Biochemist: A glutamate on the target, recombination protein RecR, hydrogen-bonds to the backbone of this minibinder where a loop runs into helix 3.

The target sequence is: MFGKDYEELIAIFKTFPSVGKKQAEKFFYFLLNKDVEFLQNLSQRIIKLKQSLQPCERCNFVSPNVVCSICLDTDRSSQIMLVESSSDVTKLENLKFYQGKYFVFDYKKGVPEQHLNTRINQLKKIIKENTELIVAFSFNIEGLVLANFVTNHKMLKDVKISKLATGIPLGAQIEYVDELTLKEAIKNRK

The starting binder is: SLDAYAQGVDPRRLLALLEEWAHEPGMGVEVIRAIVRMIRQNPRATQRQRDRADEYERLVVRRDQ

How do they fit together?

Structural biologist: That glutamate is Glu113. Binder helix 3 continues across target Phe149, Asn148 and Val145, helix 2 touches Ile141, and helix 1 covers Phe139, Leu144 and Lys163. Every residue I number above 100 is the target's, and the rest are the binder's. All structures and binding changes here are computed predictions, not measurements.

Biochemist: What does the first trial, p.Glu30Phe, do?

Structural biologist: It ranks worse than the start. Glu30, in helix 3, rests against Glu113 and Phe149 and bonds to Glu113 through its backbone. The variant has no reliable placement on the target, so contacts cannot explain the result.

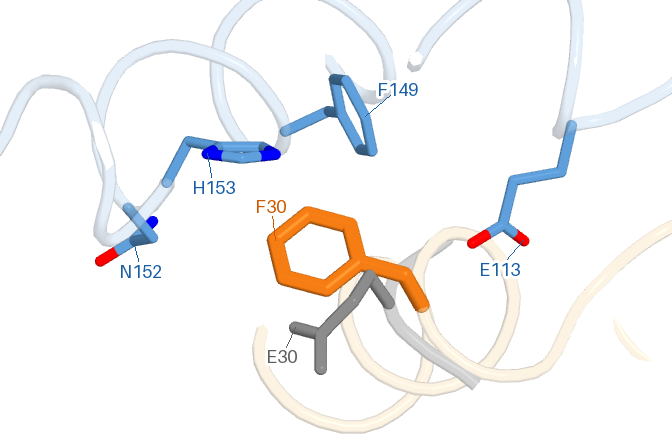
The p.Glu30Phe site, with the old side chain gray, the new one orange, and target Glu113, Phe149, Asn152 and His153 blue. Here and below, any dashes link polar atoms that lie close in one sampled model; the text follows the consensus of the predictions, so the two can differ.

Biochemist: And p.Leu14Ile + p.Arg37Gln?

Structural biologist: The pair comes out behind in the prediction, with an uncertain pose. Leu14 in helix 2 only grazes Ile141, while Arg37 in helix 3 hydrogen-bonds to Asn148 and touches Asn152. Glutamine may lack arginine's reach, but neither mutation is tested alone.

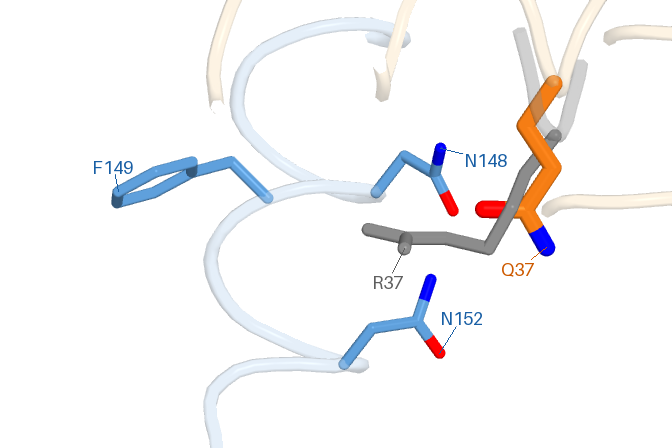
The p.Arg37Gln site with target Asn148, Phe149 and Asn152.

Biochemist: What about p.Trp21Tyr?

Structural biologist: The modelled interface improves greatly, making this the running best. Trp21 in helix 2 merely brushes Tyr107, Lys109 and Val145. Tyrosine settles against Gly110 and hydrogen-bonds to its backbone. A smaller ring tipped with a hydroxyl probably suits this loop, where glycine leaves the backbone accessible.

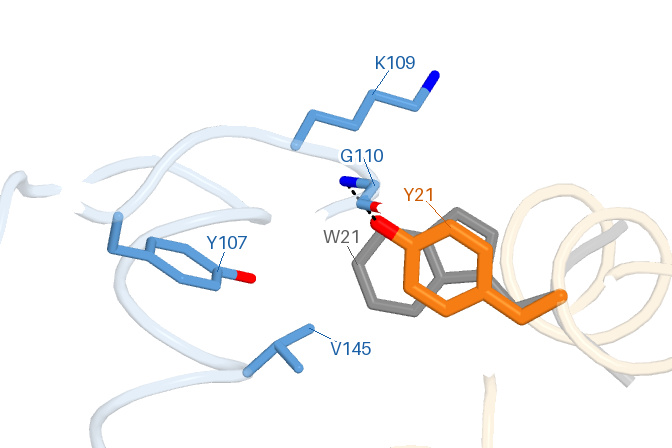
The p.Trp21Tyr site with target Tyr107, Lys109, Gly110 and Val145.

Biochemist: With Tyr21 carried forward, how does p.Gly26Ile fare?

Structural biologist: It ranks worse. This loop position keeps its backbone bond to Glu113 and gains contact with Pro112, while Tyr5 and Val29 add hydrogen bonds. Those gains don't explain the decline; perhaps the loop prefers glycine's conformational freedom.

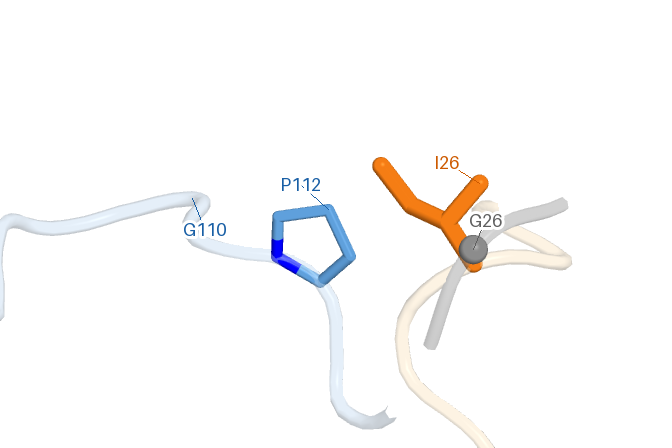
The p.Gly26Ile site with target Gly110 and Pro112.

Biochemist: What happens with p.Glu20Leu?

Structural biologist: Predicted binding is sharply reduced. Glu20 in helix 2 forms a salt bridge with Lys109, whereas uncharged leucine finds no lasting partner. Losing that charge pair is the likely cost.

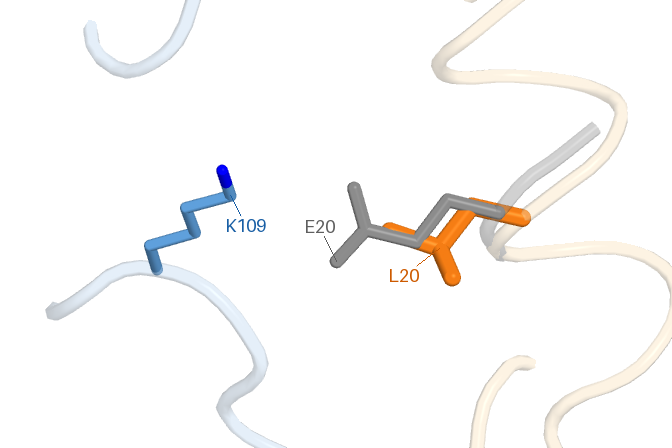
The p.Glu20Leu site with target Lys109.

Biochemist: And p.Leu17Phe, in the same helix?

Structural biologist: It ranks far worse. Leu17 lightly touches Lys109, Ile141 and Val145, and with phenylalanine the binder cannot be placed with confidence. Crowding is possible, since light contact need not mean room for a ring.

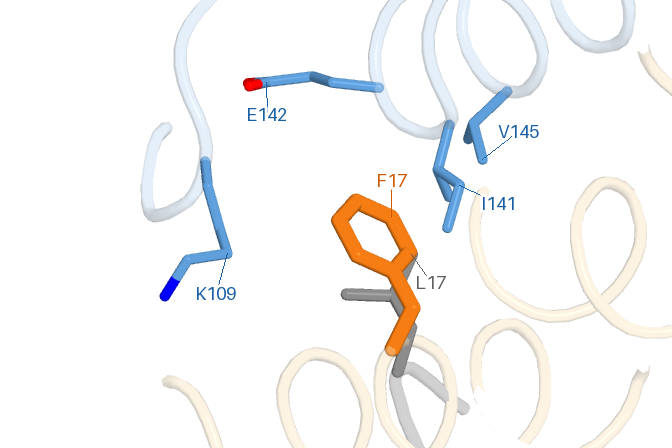
The p.Leu17Phe site with target Lys109, Ile141, Glu142 and Val145.

Biochemist: How about p.Asp3Asn, in helix 1?

Structural biologist: The modelled interface deteriorates. Aspartate makes a salt bridge with Lys163, which the similarly sized but neutral asparagine hardly touches, suggesting that the charge matters. Ala6 also loses Leu144, although Tyr5 gains a hydrogen bond to the Thr166 backbone.

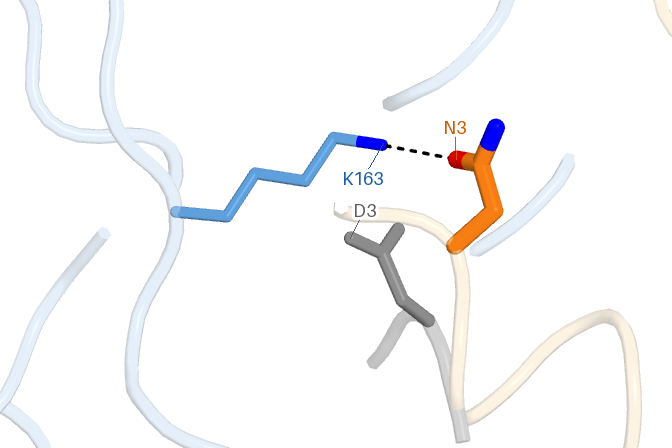
The p.Asp3Asn site with target Lys163.

Biochemist: What does p.Glu20Lys do?

Structural biologist: It is predicted to destabilize the complex considerably. The Lys109 salt bridge disappears, as does Tyr21's bond to Gly110, despite new contacts from Leu17 and Val29. Lysine may repel Lys109, but neutral leucine also fares badly, so the missing negative charge is the simpler explanation.

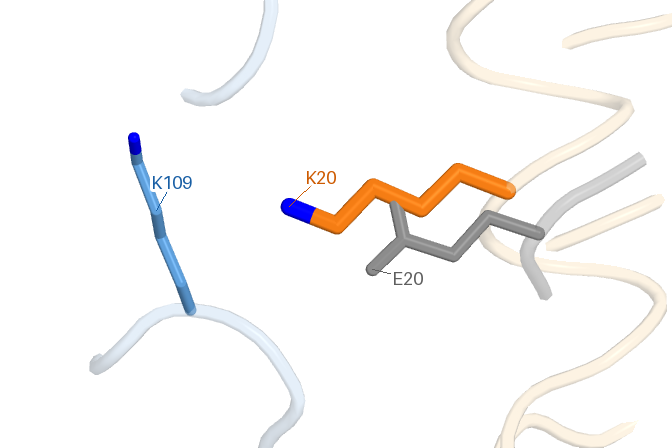
The p.Glu20Lys site with target Lys109.

Biochemist: And p.Ala6Arg + p.Met27Leu?

Structural biologist: Together they rank far worse, and no dependable pose emerges. Ala6 in helix 1 lies against Leu144, and Met27 in the loop lies along Gly110 and Val111. A large charged residue may suit Leu144 poorly, or branched leucine may fit less well than flexible methionine; this trial cannot separate the two.

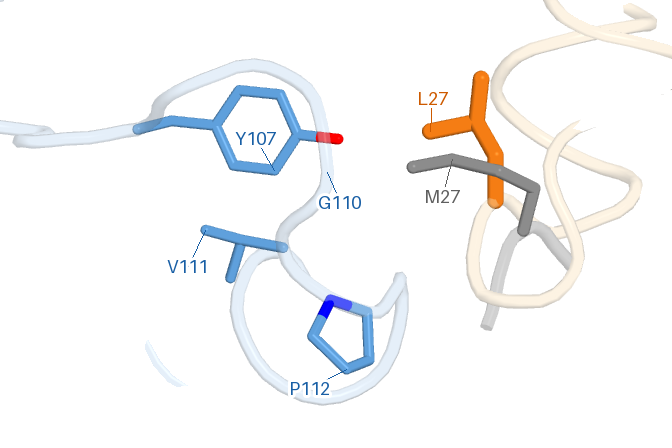
The p.Met27Leu site with target Tyr107, Gly110, Val111 and Pro112.

Biochemist: What about p.Val31Leu, in helix 3?

Structural biologist: Predicted binding is improved, and Leu31 joins Tyr21 in the running best. Like valine, it sits against Glu113 and Phe149 and bonds to Glu113 through its backbone. Nearby, Met27 gains Pro112 while Glu30 stops packing against Glu113. The longer nonpolar side chain plausibly fills the same space more snugly.

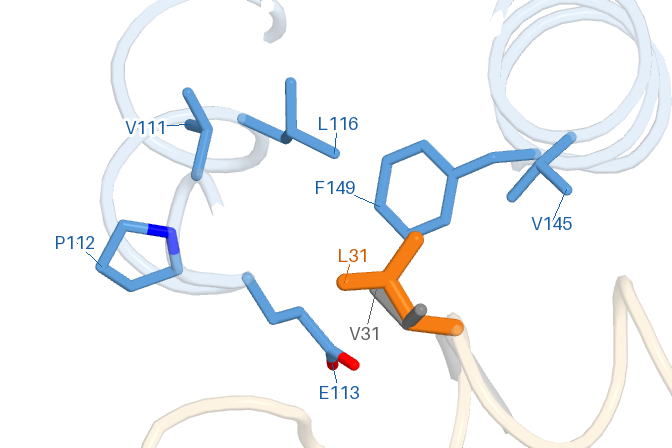
The p.Val31Leu site with target residues including Glu113, Leu116 and Phe149.

Biochemist: How does p.Leu2Pro + p.Met38Leu compare with that?

Structural biologist: It comes out ahead in the prediction, so both mutations are carried forward. Leu2 nestles against Phe139, Leu144 and Lys163, whereas proline only skims Phe139 and the stretch from Lys163 to Thr166. In helix 3, Leu38 keeps methionine's partners, Leu144, Val145 and Asn148. Proline often suits the start of a helix, and leucine is less flexible than methionine, but the contacts don't explain the gain and neither mutation can take sole credit.

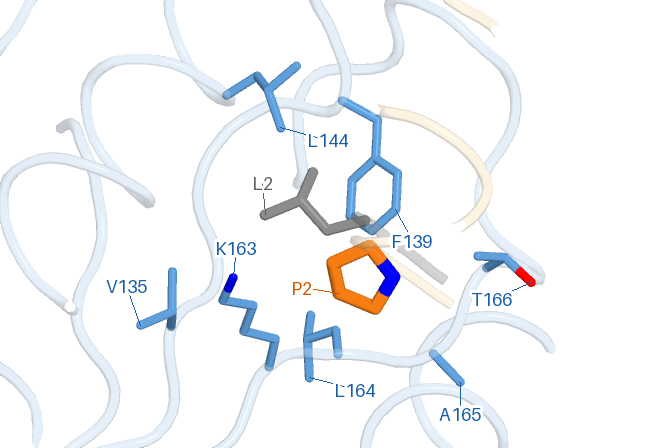
The p.Leu2Pro site with target residues including Phe139, Leu144, Lys163 and Thr166.

Biochemist: What happens with p.Leu31His?

Structural biologist: The modelled interface deteriorates markedly. In the running best, Leu31 contacts Glu113, Leu116 and Phe149. Histidine keeps the backbone bond but loses Phe149, and Met27 lets go of Pro112. A polar ring seems a poor match for these hydrophobic neighbors.

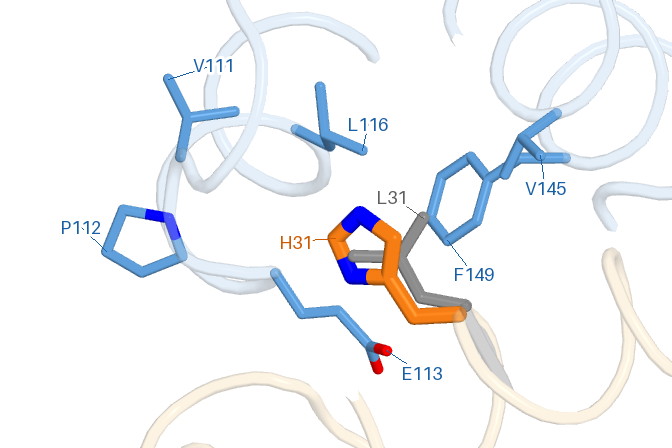
The p.Leu31His site with target residues including Pro112, Glu113, Leu116 and Phe149.

Biochemist: And p.Leu38Phe?

Structural biologist: It ranks far worse. Leucine fits against Leu144, Val145 and Asn148, while the variant's position on the target is uncertain. Since methionine also fits here, I suspect the rigid ring is too bulky.

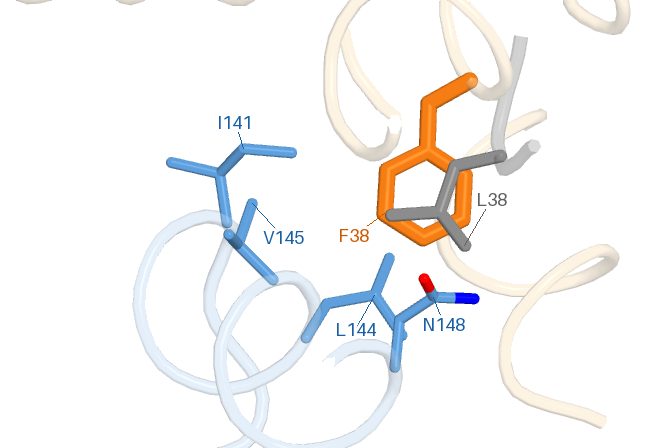
The p.Leu38Phe site with target Ile141, Leu144, Val145 and Asn148.

Biochemist: What does p.Ile35Ala do, a turn earlier in helix 3?

Structural biologist: Predicted binding is greatly reduced. Alanine still touches Val145, as isoleucine does, but Tyr21 loses its Gly110 bond and Met27 loses Val111 and Pro112, while Leu17 gains Ile141 and Glu142. Isoleucine's bulk may hold the binder at an angle that lets it engage the target loop.

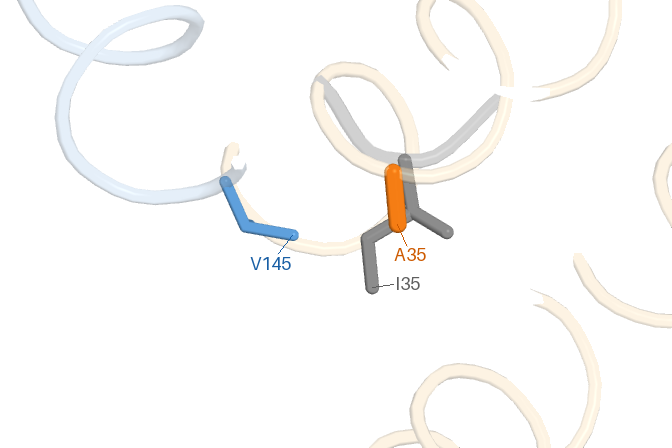
The p.Ile35Ala site with target Val145.

Biochemist: And next door, p.Ala34Ile?

Structural biologist: It comes out far behind in the prediction. Isoleucine keeps alanine's contacts with Asn148 and Phe149 and adds Val145, and Leu17 gains Ile141. However, Leu38 loses Val145, Arg37 loses Asn152, and Tyr21's bond to Gly110 breaks. The larger side chain may act as a wedge between the helices.

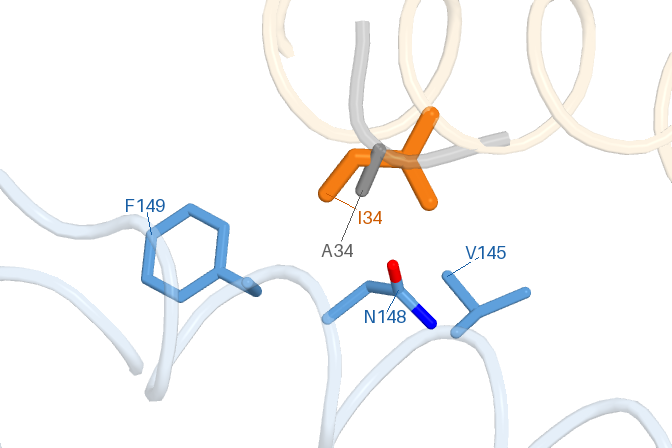
The p.Ala34Ile site with target Val145, Asn148 and Phe149.

Biochemist: How about p.Ala34Thr + p.Leu38Ser?

Structural biologist: The pair is predicted to destabilize the complex substantially. Threonine retains Asn148 and Phe149, while serine trades leucine's packing for a hydrogen bond to Asn148. Tyr21 switches its bond from Gly110 to Tyr107, Tyr5 loses Asn140, and Glu30 loses Phe149. Branching at 34, lost hydrophobic contact at 38, or both could be responsible.

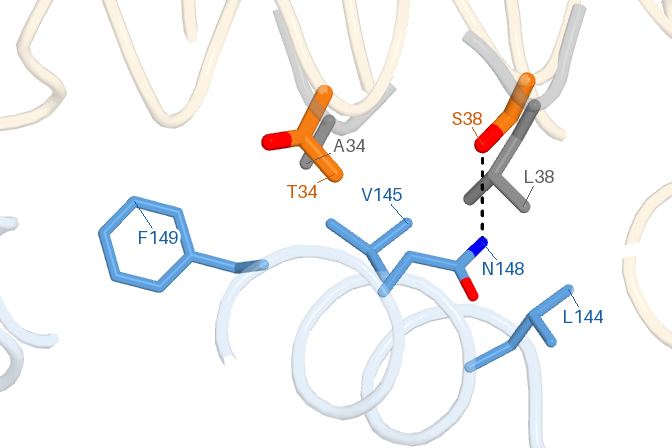
The p.Ala34Thr + p.Leu38Ser sites with target Leu144, Val145, Asn148 and Phe149.

Biochemist: Which design ranks best overall?

Structural biologist: The one carrying p.Leu2Pro + p.Trp21Tyr + p.Val31Leu + p.Met38Leu. It ranks far better than the start, and its interface is predicted with confidence.

Its sequence is: SPDAYAQGVDPRRLLALLEEYAHEPGMGVELIRAIVRLIRQNPRATQRQRDRADEYERLVVRRDQ

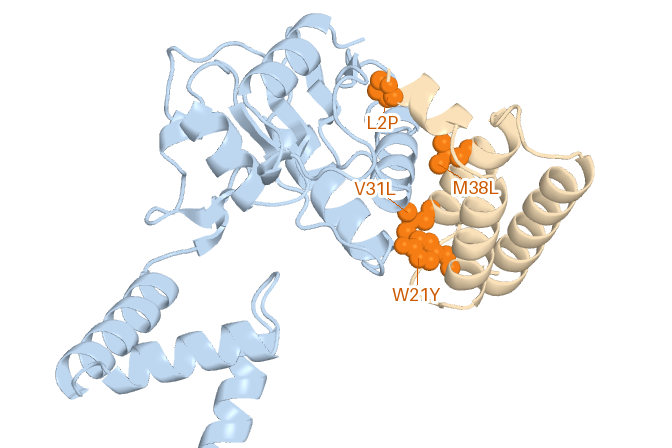
The whole final complex, with the target pale blue, the binder pale orange, and side chains that differ from the start as orange spheres.

Biochemist: So what does this target want from a binder?

Structural biologist: The predictions favor a loop and helix start that offer backbone hydrogen bonds to Glu113, here from Gly26, Gly28, Glu30 and Leu31. Along helix 3 they favor closely sized nonpolar side chains: leucine at 31 against Leu116 and Phe149, small alanine at 34, isoleucine at 35 on Val145, and a leucine-like residue at 38. Around that core, they prefer tyrosine at 21 for the Gly110 backbone and acidic residues at 20 and 3 for Lys109 and Lys163. Tyr5 covers Phe139 and Leu144, though no trial changes it.

They disfavor removing either negative charge, replacing Gly26 with isoleucine, putting phenylalanine at 17, 30 or 38 or histidine at 31, enlarging position 34, and shrinking position 35.